The target was an acylphosphatase from a Chloroflexota bacterium, a small enzyme that hydrolyses acyl phosphates. A nanobody (VHH) was modelled against a site formed by one face of a helix and the neighbouring β-strands.

Target sequence: MKIVSILINGKVQGVGFRAFVLGCANSRGLIGWVKNLRDGRVNIVAGGSEHDLDVFLAAVKSGPPGSKVNHIIVDEVQYDERLNNGLQNFVVVGR

Starting nanobody: EVQLVESGGGVVQPGGSLRLSCVASRITYSILIMAWYRQTPGNQRDWLATIGFLGSTNYADSVKGRFTVSRDNAKNTVYLQMNSLRPEDTALYYCRDIIFEYWGQGTLVTVSS

A model of the two together, with the target as the first chain:
């Protein structure tokens, strides 16, 4: 299992972006979460296969109507407490 | 703005090999999907290969088994290893950031005796 931490900059809060990400993640059977950051960015942590994550990364750029993705920064991470300790789904964090 | 710069083109005999590089500069984000294309005079650009951020790859049937795409994320560089080159591989070769739709300037590969 590969794990990535993703930071998304743009018009990505208040536009249904987290729900869009949830749909993309579920389509590929990914585990992890998506949350809004206080600085206006969106953070995703996702676990899955190399192929499924690459497909997911491409899909997230599109966003829902009314959104605009300006920048995406991806870091591969070796460990995430939730994912390595049995999280089995993808969830939206916070409101 | 991001600049994609291809290099490594040149003249090679049939059966030979070349390794092309595509370096992204002035980048403040991760390149998610990079692809290689080629173009002959009077024709559209043909897709050759694609590589994702984590290294997933796809190839056009015309180059499968002869060409290999790879990447080095630390260097923001994508490579195209071309083996068993044929005169039909003579073209201008481009890299492209598929997600943000940037093109490189191209590097010329000529395969002739």
């Amino acid at each position: 299992m590969k794990i990535v931490s993703i930071l998304i900059n743009g018009k990505v809060q208040g536009v249904g972006f987290r729900a869009f990400v949830l749909g993309c993640a579920n389509s590929r059977g990914l585990i992890g979460w998506v949350k809004n950051l206080r600085d206006g960015r969106v953070n995703i942590v996702a676990g899955g296969s190399e192929h499924d994550l690459d497909v997911f990364l491409a899909a997230v750029k599109s966003g829902p109507p009314g959104s605009k993705v300006n920048h995406i920064i991806v870091d591969e991470v070796q460990y995430d407490e939730r994912l390595n300790n049995g999280l089995q789904n993808f969830v939206v964090v916070g409101r | 703005e991001v600049q994609l710069v291809e290099s490594g083109g040149g003249v090679v005999q049939p059966g030979g090999s070349l390794r092309l590089s595509c370096v992204a500069s002035r980048i403040t984000y991760s390149i998610l999907i990079m692809a290689w294309y080629r173009q002959t005079p009077g024709n559209q650009r043909d897709w050759l290969a694609t590589i994702g951020f984590l290294g997933s790859t796809n190839y056009a049937d015309s180059v499968k088994g002869r060409f290999t795409v790879s990447r080095d994320n630390a260097k923001n560089t994508v490579y195209l290893q071309m083996n068993s080159l044929r005169p039909e591989d003579t073209a201008l070769y481009y890299c492209r950031d598929i997600i943000f739709e940037y093109w490189g300037q191209g590097t010329l590969v000529t395969v002739s005796s």

All structures and outcomes were computed from models of the interface, and none was measured. Each mutant was built from and compared with the best design so far, called the incumbent. Substituted residues belong to the binder, and their contact partners to the target.

## Mutant 1

Ser30Glu in CDR1 was combined with Phe53Val in CDR2. Ser30 had paired backbone to backbone with Ile72, hydrogen-bonded to the Val74 backbone and rested against Ile73 and Val74. Phe53 had touched Val74 and bonded to Asp54 through its own backbone. The predicted effect on affinity was detrimental, and the starting design was kept. No reliable pose emerged, and neither substitution could be blamed individually.

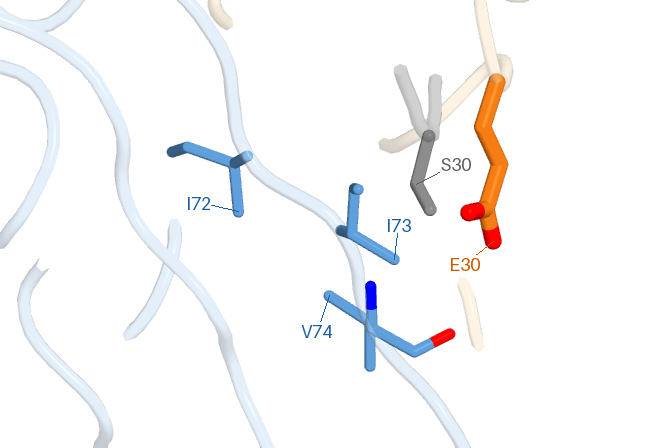
Ser30Glu is shown with the old side chain in gray, the new one in orange, and target Ile72, Ile73 and Val74 in blue. Each close-up shows one of several predicted models, with close polar atoms joined by dashes; the text goes by what most predictions agree on, which may be fewer bonds.

## Mutant 2

Phe100Asp replaced a CDR3 ring that lay against Lys61. It amounted to a predicted upgrade to binding and entered the incumbent. Asp100 only grazed Lys61, while binder Leu32 exchanged its contact with Ile72 for one with Lys61. A carboxylate probably suited the nearby positive charge, although this model showed no salt bridge.

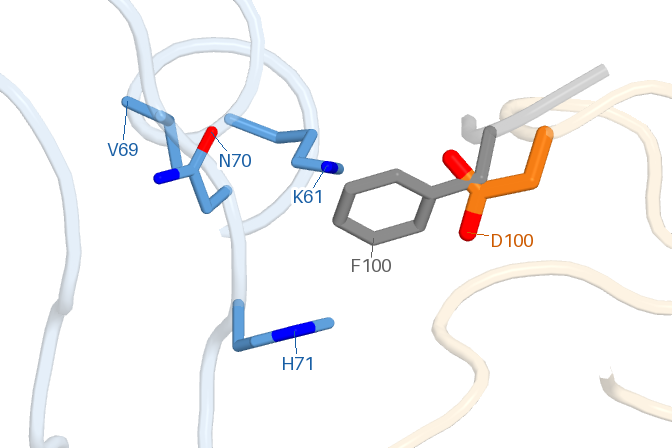
Phe100Asp is shown with target Lys61, Val69, Asn70 and His71.

## Mutant 3

Phe53Arg put a long cationic side chain where the ring had met Val74. In this variant, predicted recognition of the target was far poorer. The complex could not be modelled with confidence, possibly because a charge suited that nonpolar contact badly.

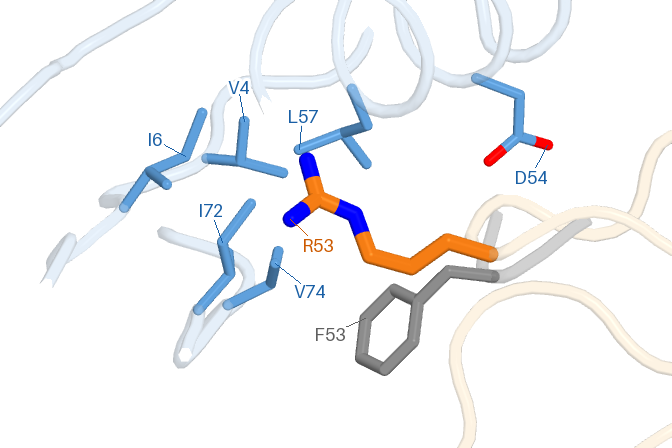
Phe53Arg is overlaid on the earlier pose, near target Asp54, Leu57 and Val74.

## Mutant 4

Leu54Phe enlarged a CDR2 residue that sat among Val4, Glu50, Leu53 and Asp54, its backbone bonded to Asp54. The expected effect on affinity was strongly detrimental. The pose was uncertain, but a rigid ring may not have fitted the space that held leucine.

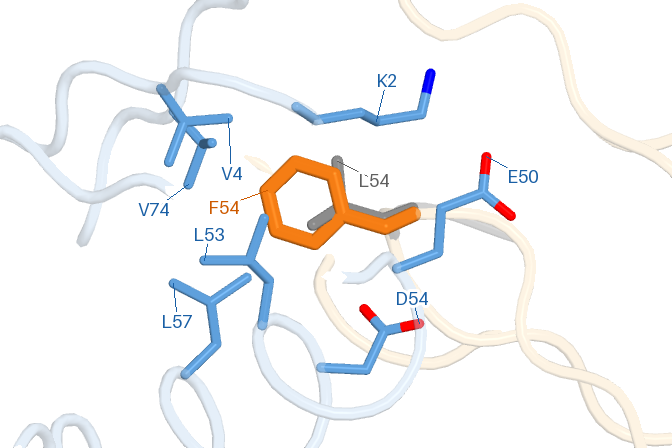
Leu54Phe is shown with target Val4, Glu50, Leu53 and Asp54.

## Mutant 5

Ser30Thr added a methyl group to the residue bonded to the Ile72 and Val74 backbones. It was computed to be roughly neutral for binding and was not adopted. Thr30 kept the same contacts, consistent with its retained hydroxyl, and binder Leu32 regained contact with Ile72.

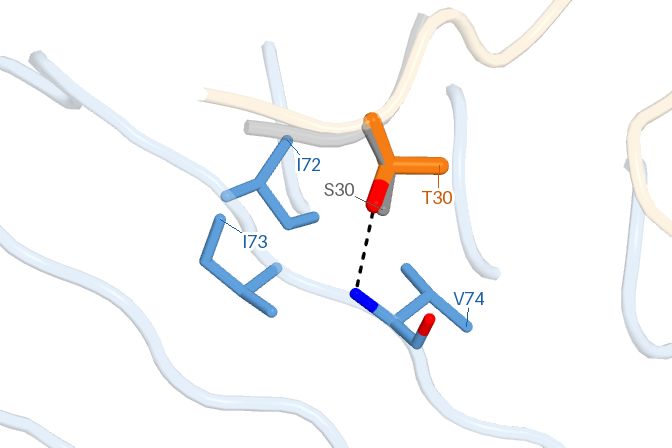
Ser30Thr is shown beside target Ile72, Ile73 and Val74.

## Mutant 6

Phe53Asp exchanged the ring on Val74 for a short acid. Modelled recognition of the target was far poorer, and no dependable pose was found. Aspartate plausibly gave up nonpolar packing while bringing a like charge near target Asp54.

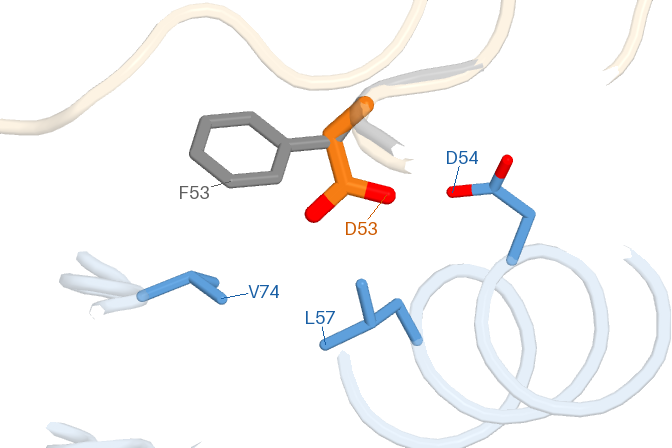
Phe53Asp is overlaid on the earlier pose, near target Asp54, Leu57 and Val74.

## Mutant 7

Ser56Asp altered a CDR2 serine that touched Asp54 and hydrogen-bonded to it through both backbone and side chain. The predicted effect on affinity was severely detrimental. The binding geometry was unresolved, but replacing a hydroxyl donor with a carboxylate probably turned a hydrogen bond into repulsion.

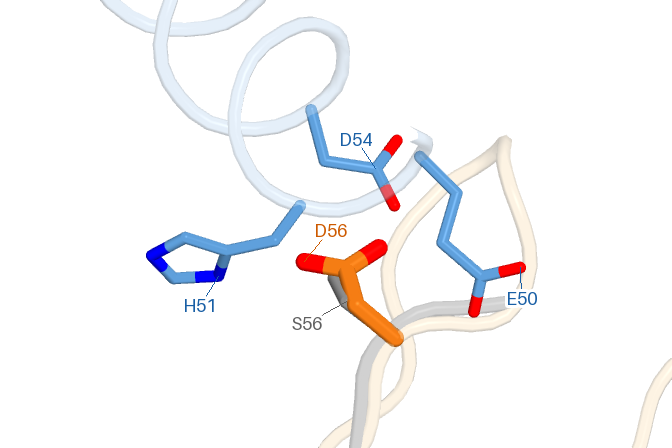
Ser56Asp is overlaid on the earlier pose, near target Glu50, His51 and Asp54.

## Mutant 8

Leu54Tyr and Gly55His changed adjacent CDR2 residues. Both had bonded to Asp54 through their backbones, and Leu54 had also contacted Val4, Glu50 and Leu53. The pair represented a large downgrade to predicted binding and gave no trustworthy pose. Added bulk at either position could have crowded the loop.

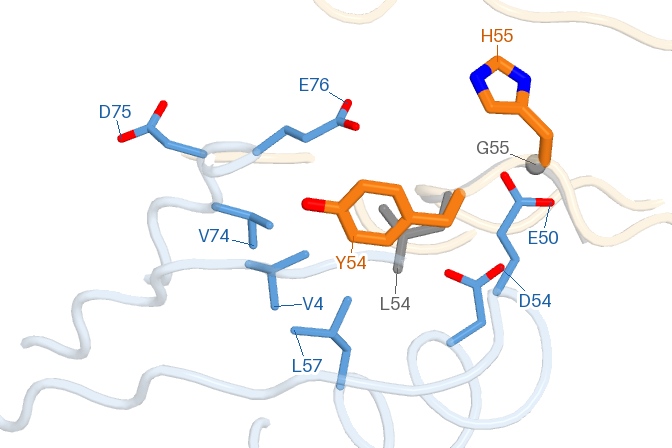
Leu54Tyr and Gly55His are shown with target Val4, Glu50, Asp54 and Val74.

## Mutant 9

Phe53Leu placed a smaller hydrophobic residue at the Val74 contact. Recognition of the target was predicted to be far poorer, with no secure placement of the binder. Together with the arginine and aspartate results, this suggested that the ring's size or shape mattered beyond its hydrophobicity.

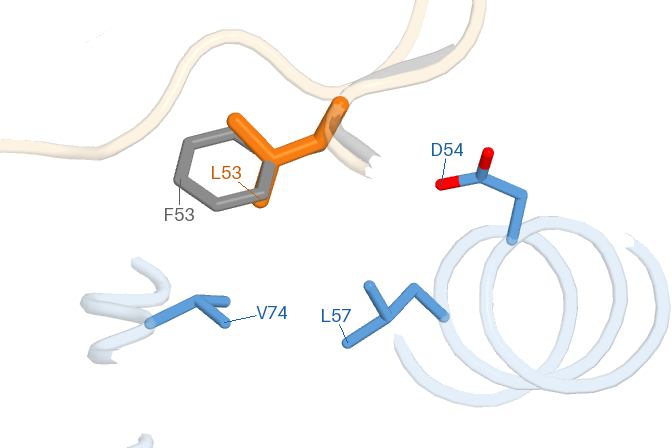
Phe53Leu is shown with target Asp54, Leu57 and Val74.

## Mutant 10

Ser30Trp was paired with Ile99Met in CDR3. Ser30 had bonded to Ile72 and Val74, and Ile99 had leaned on Lys61. The computed effect on affinity was detrimental, and the new contacts could not be assigned. Loss of the small hydroxyl side chain was one possible cause, but methionine may also have contributed.

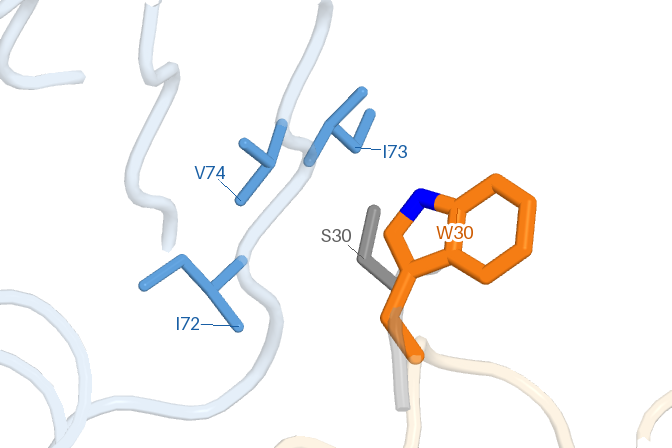
Ser30Trp is shown beside target Ile72, Ile73 and Val74.

## Mutant 11

Gly52Asn added a side chain at a CDR2 position that only brushed Asp54. It was a major downgrade to modelled binding. No convincing pose was obtained; the loop may have needed glycine's small size or backbone freedom.

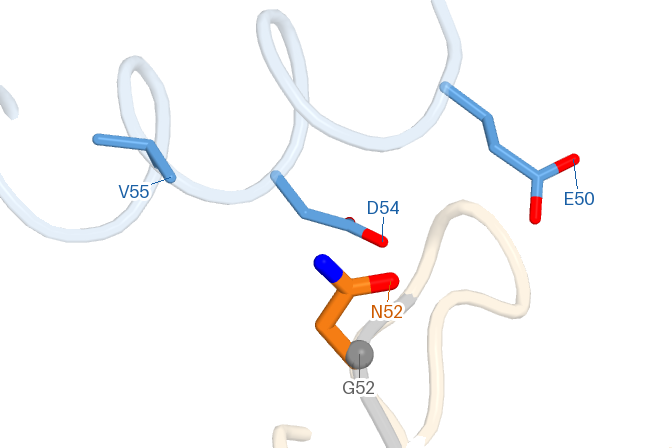
Gly52Asn is overlaid on the earlier pose, near target Glu50, Asp54 and Val55.

## Mutant 12

Tyr29Ser removed a CDR1 ring that rested on His71. In this variant, predicted recognition was far better, and Ser29 joined Asp100 in the incumbent. The serine lay against Ile72 and hydrogen-bonded to its backbone. A small polar residue probably matched the exposed strand edge better, adding to the bonds made by binder Ser30.

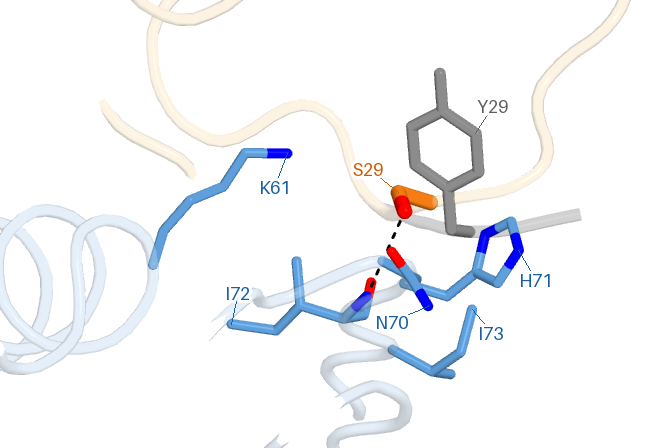
Tyr29Ser is shown with target Asn70, His71, Ile72 and Ile73.

## Mutant 13

Gly52His was combined with Leu54Arg. Gly52 had scarcely reached Asp54, whereas Leu54 in this incumbent contacted Lys2, Val4, Glu50, Leu53 and Asp54, with backbone bonds to Lys2 and Asp54. The expected effect on affinity was strongly detrimental, and the pose was indeterminate. Crowding at position 52, a charge in place of leucine, or both could have been responsible.

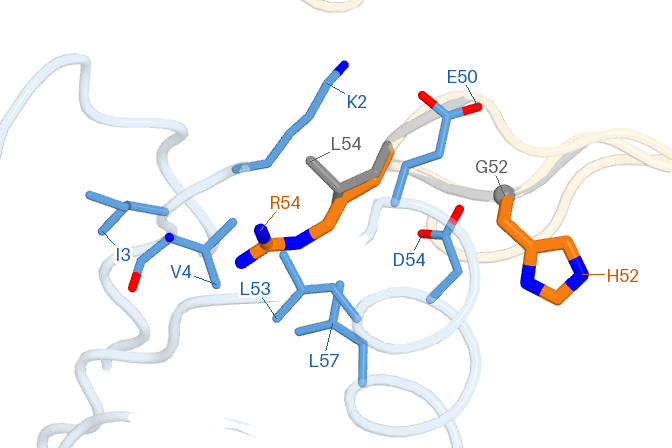
Gly52His and Leu54Arg are overlaid on the earlier pose, near target Lys2, Val4, Glu50 and Asp54.

## Mutant 14

Ser30Asn substituted an amide for the hydroxyl of the residue engaging Ile72 and Val74. It proved a large downgrade to predicted binding. Both hydrogen bonds persisted, but packing against Val74 was lost, while binder Phe53 and Leu54 gained contacts with Leu57. These shifts did not readily explain so large a loss.

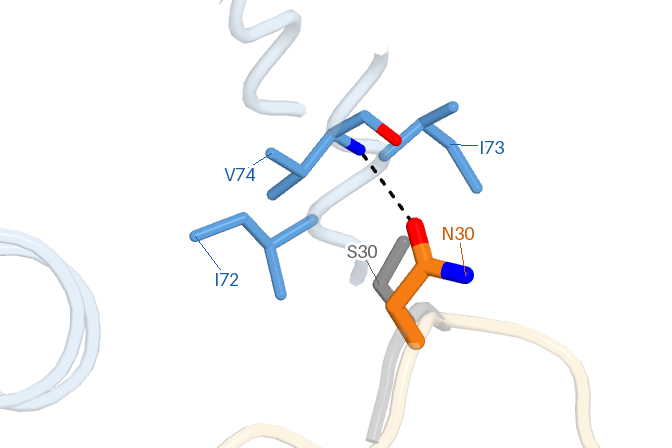
Ser30Asn is shown beside target Ile72, Ile73 and Val74.

## Mutant 15

Leu54Asn introduced a polar residue of similar size where leucine had met Lys2, Val4, Glu50, Leu53 and Asp54. Computed recognition was far poorer, and no reliable complex emerged. Since phenylalanine had also fared badly, this position appeared to need both leucine's shape and its nonpolar surface.

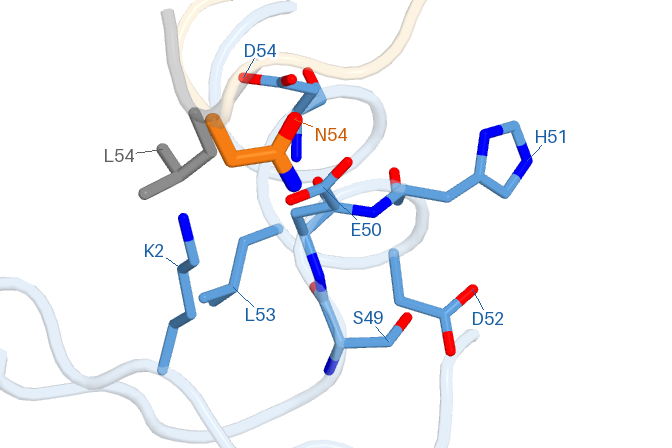
Leu54Asn is overlaid on the earlier pose, near target Lys2, Glu50, Leu53 and Asp54.

## Mutant 16

Ser30Thr was combined with Gly55Lys. Ser30 had bonded to Ile72 and Val74, and Gly55 had made only marginal contact with Glu50 and Asp54. The predicted effect on affinity was beneficial, and both substitutions were carried forward. The contacts at both positions were unchanged, although Lys55 may have attracted the two acids at a distance. Ser30Thr alone had been about neutral, which hinted at a role for lysine, but that comparison preceded Tyr29Ser and did not settle the credit.

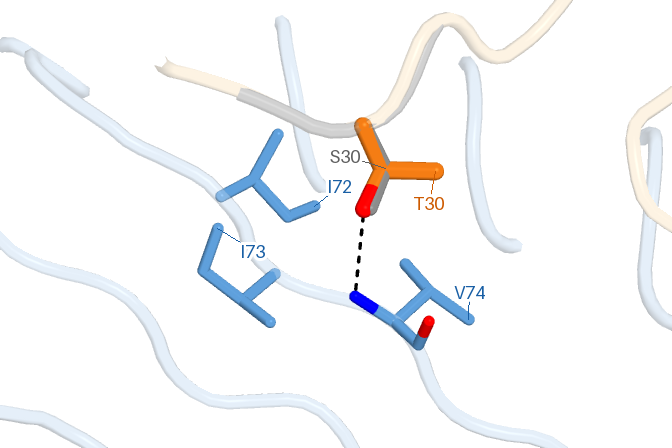
Ser30Thr is shown with target Ile72, Ile73 and Val74.

## Mutant 17

Ile99Leu moved the branch point of a CDR3 side chain lying against Ala58 and Lys61. It was an upgrade to modelled binding and was retained. Leu99 touched the same two residues, so the contacts left the gain unexplained; a closer fit to the helix was one possibility.

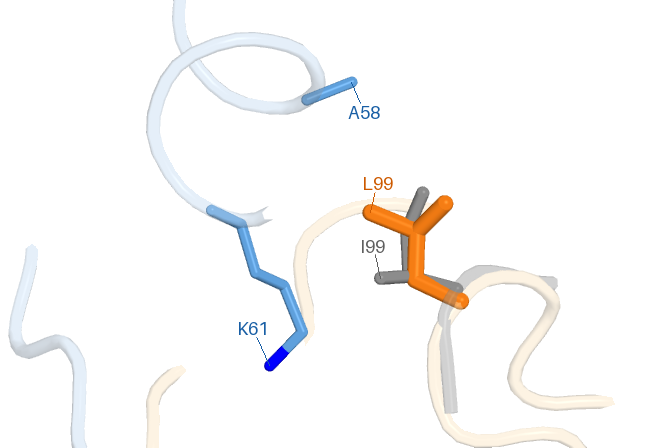
Ile99Leu is shown with target Ala58 and Lys61.

## Final design and preferences of the site

The best design was mutant 17, which carried Tyr29Ser, Ser30Thr, Gly55Lys, Ile99Leu and Phe100Asp. Its predicted binding was far better than that of the starting nanobody. Its interface was modelled with confidence and included a salt bridge from binder Asp100 to target Lys61.

Final nanobody: EVQLVESGGGVVQPGGSLRLSCVASRITSTILIMAWYRQTPGNQRDWLATIGFLKSTNYADSVKGRFTVSRDNAKNTVYLQMNSLRPEDTALYYCRDILDEYWGQGTLVTVSS

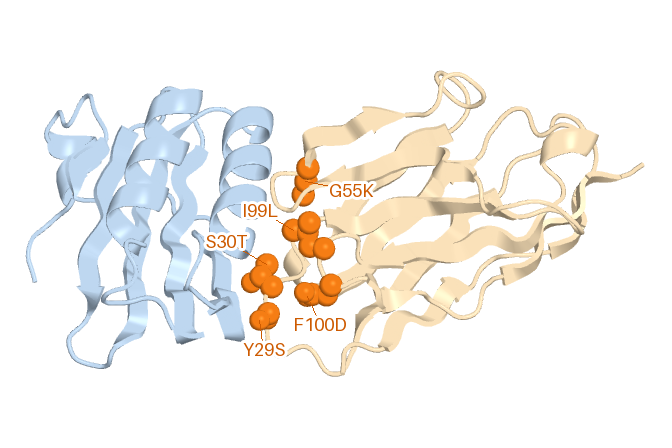
The final complex is shown with the target in pale blue, the binder in pale orange, and side chains that differ from the start as orange spheres.

Along the target strand from Ile72 to Val74, the predictions favored small hydroxyl residues able to bond to the backbone: serine at binder position 29, and serine or threonine at 30. Near target Ala58 and Lys61, they favored leucine at binder position 99 and aspartate at 100. In CDR2, they favored Phe53 against target Val74, Leu54 between target Val4 and the helix, and Ser56 joining the loop backbone in hydrogen bonds to target Asp54. Glycine was preferred at binder position 52, and lysine was accommodated at 55.

The binder changes to avoid, by these predictions, were asparagine at 30, added bulk at 52, loss of the ring at 53, an aromatic or polar replacement at 54, and an acid at 56 facing target Asp54.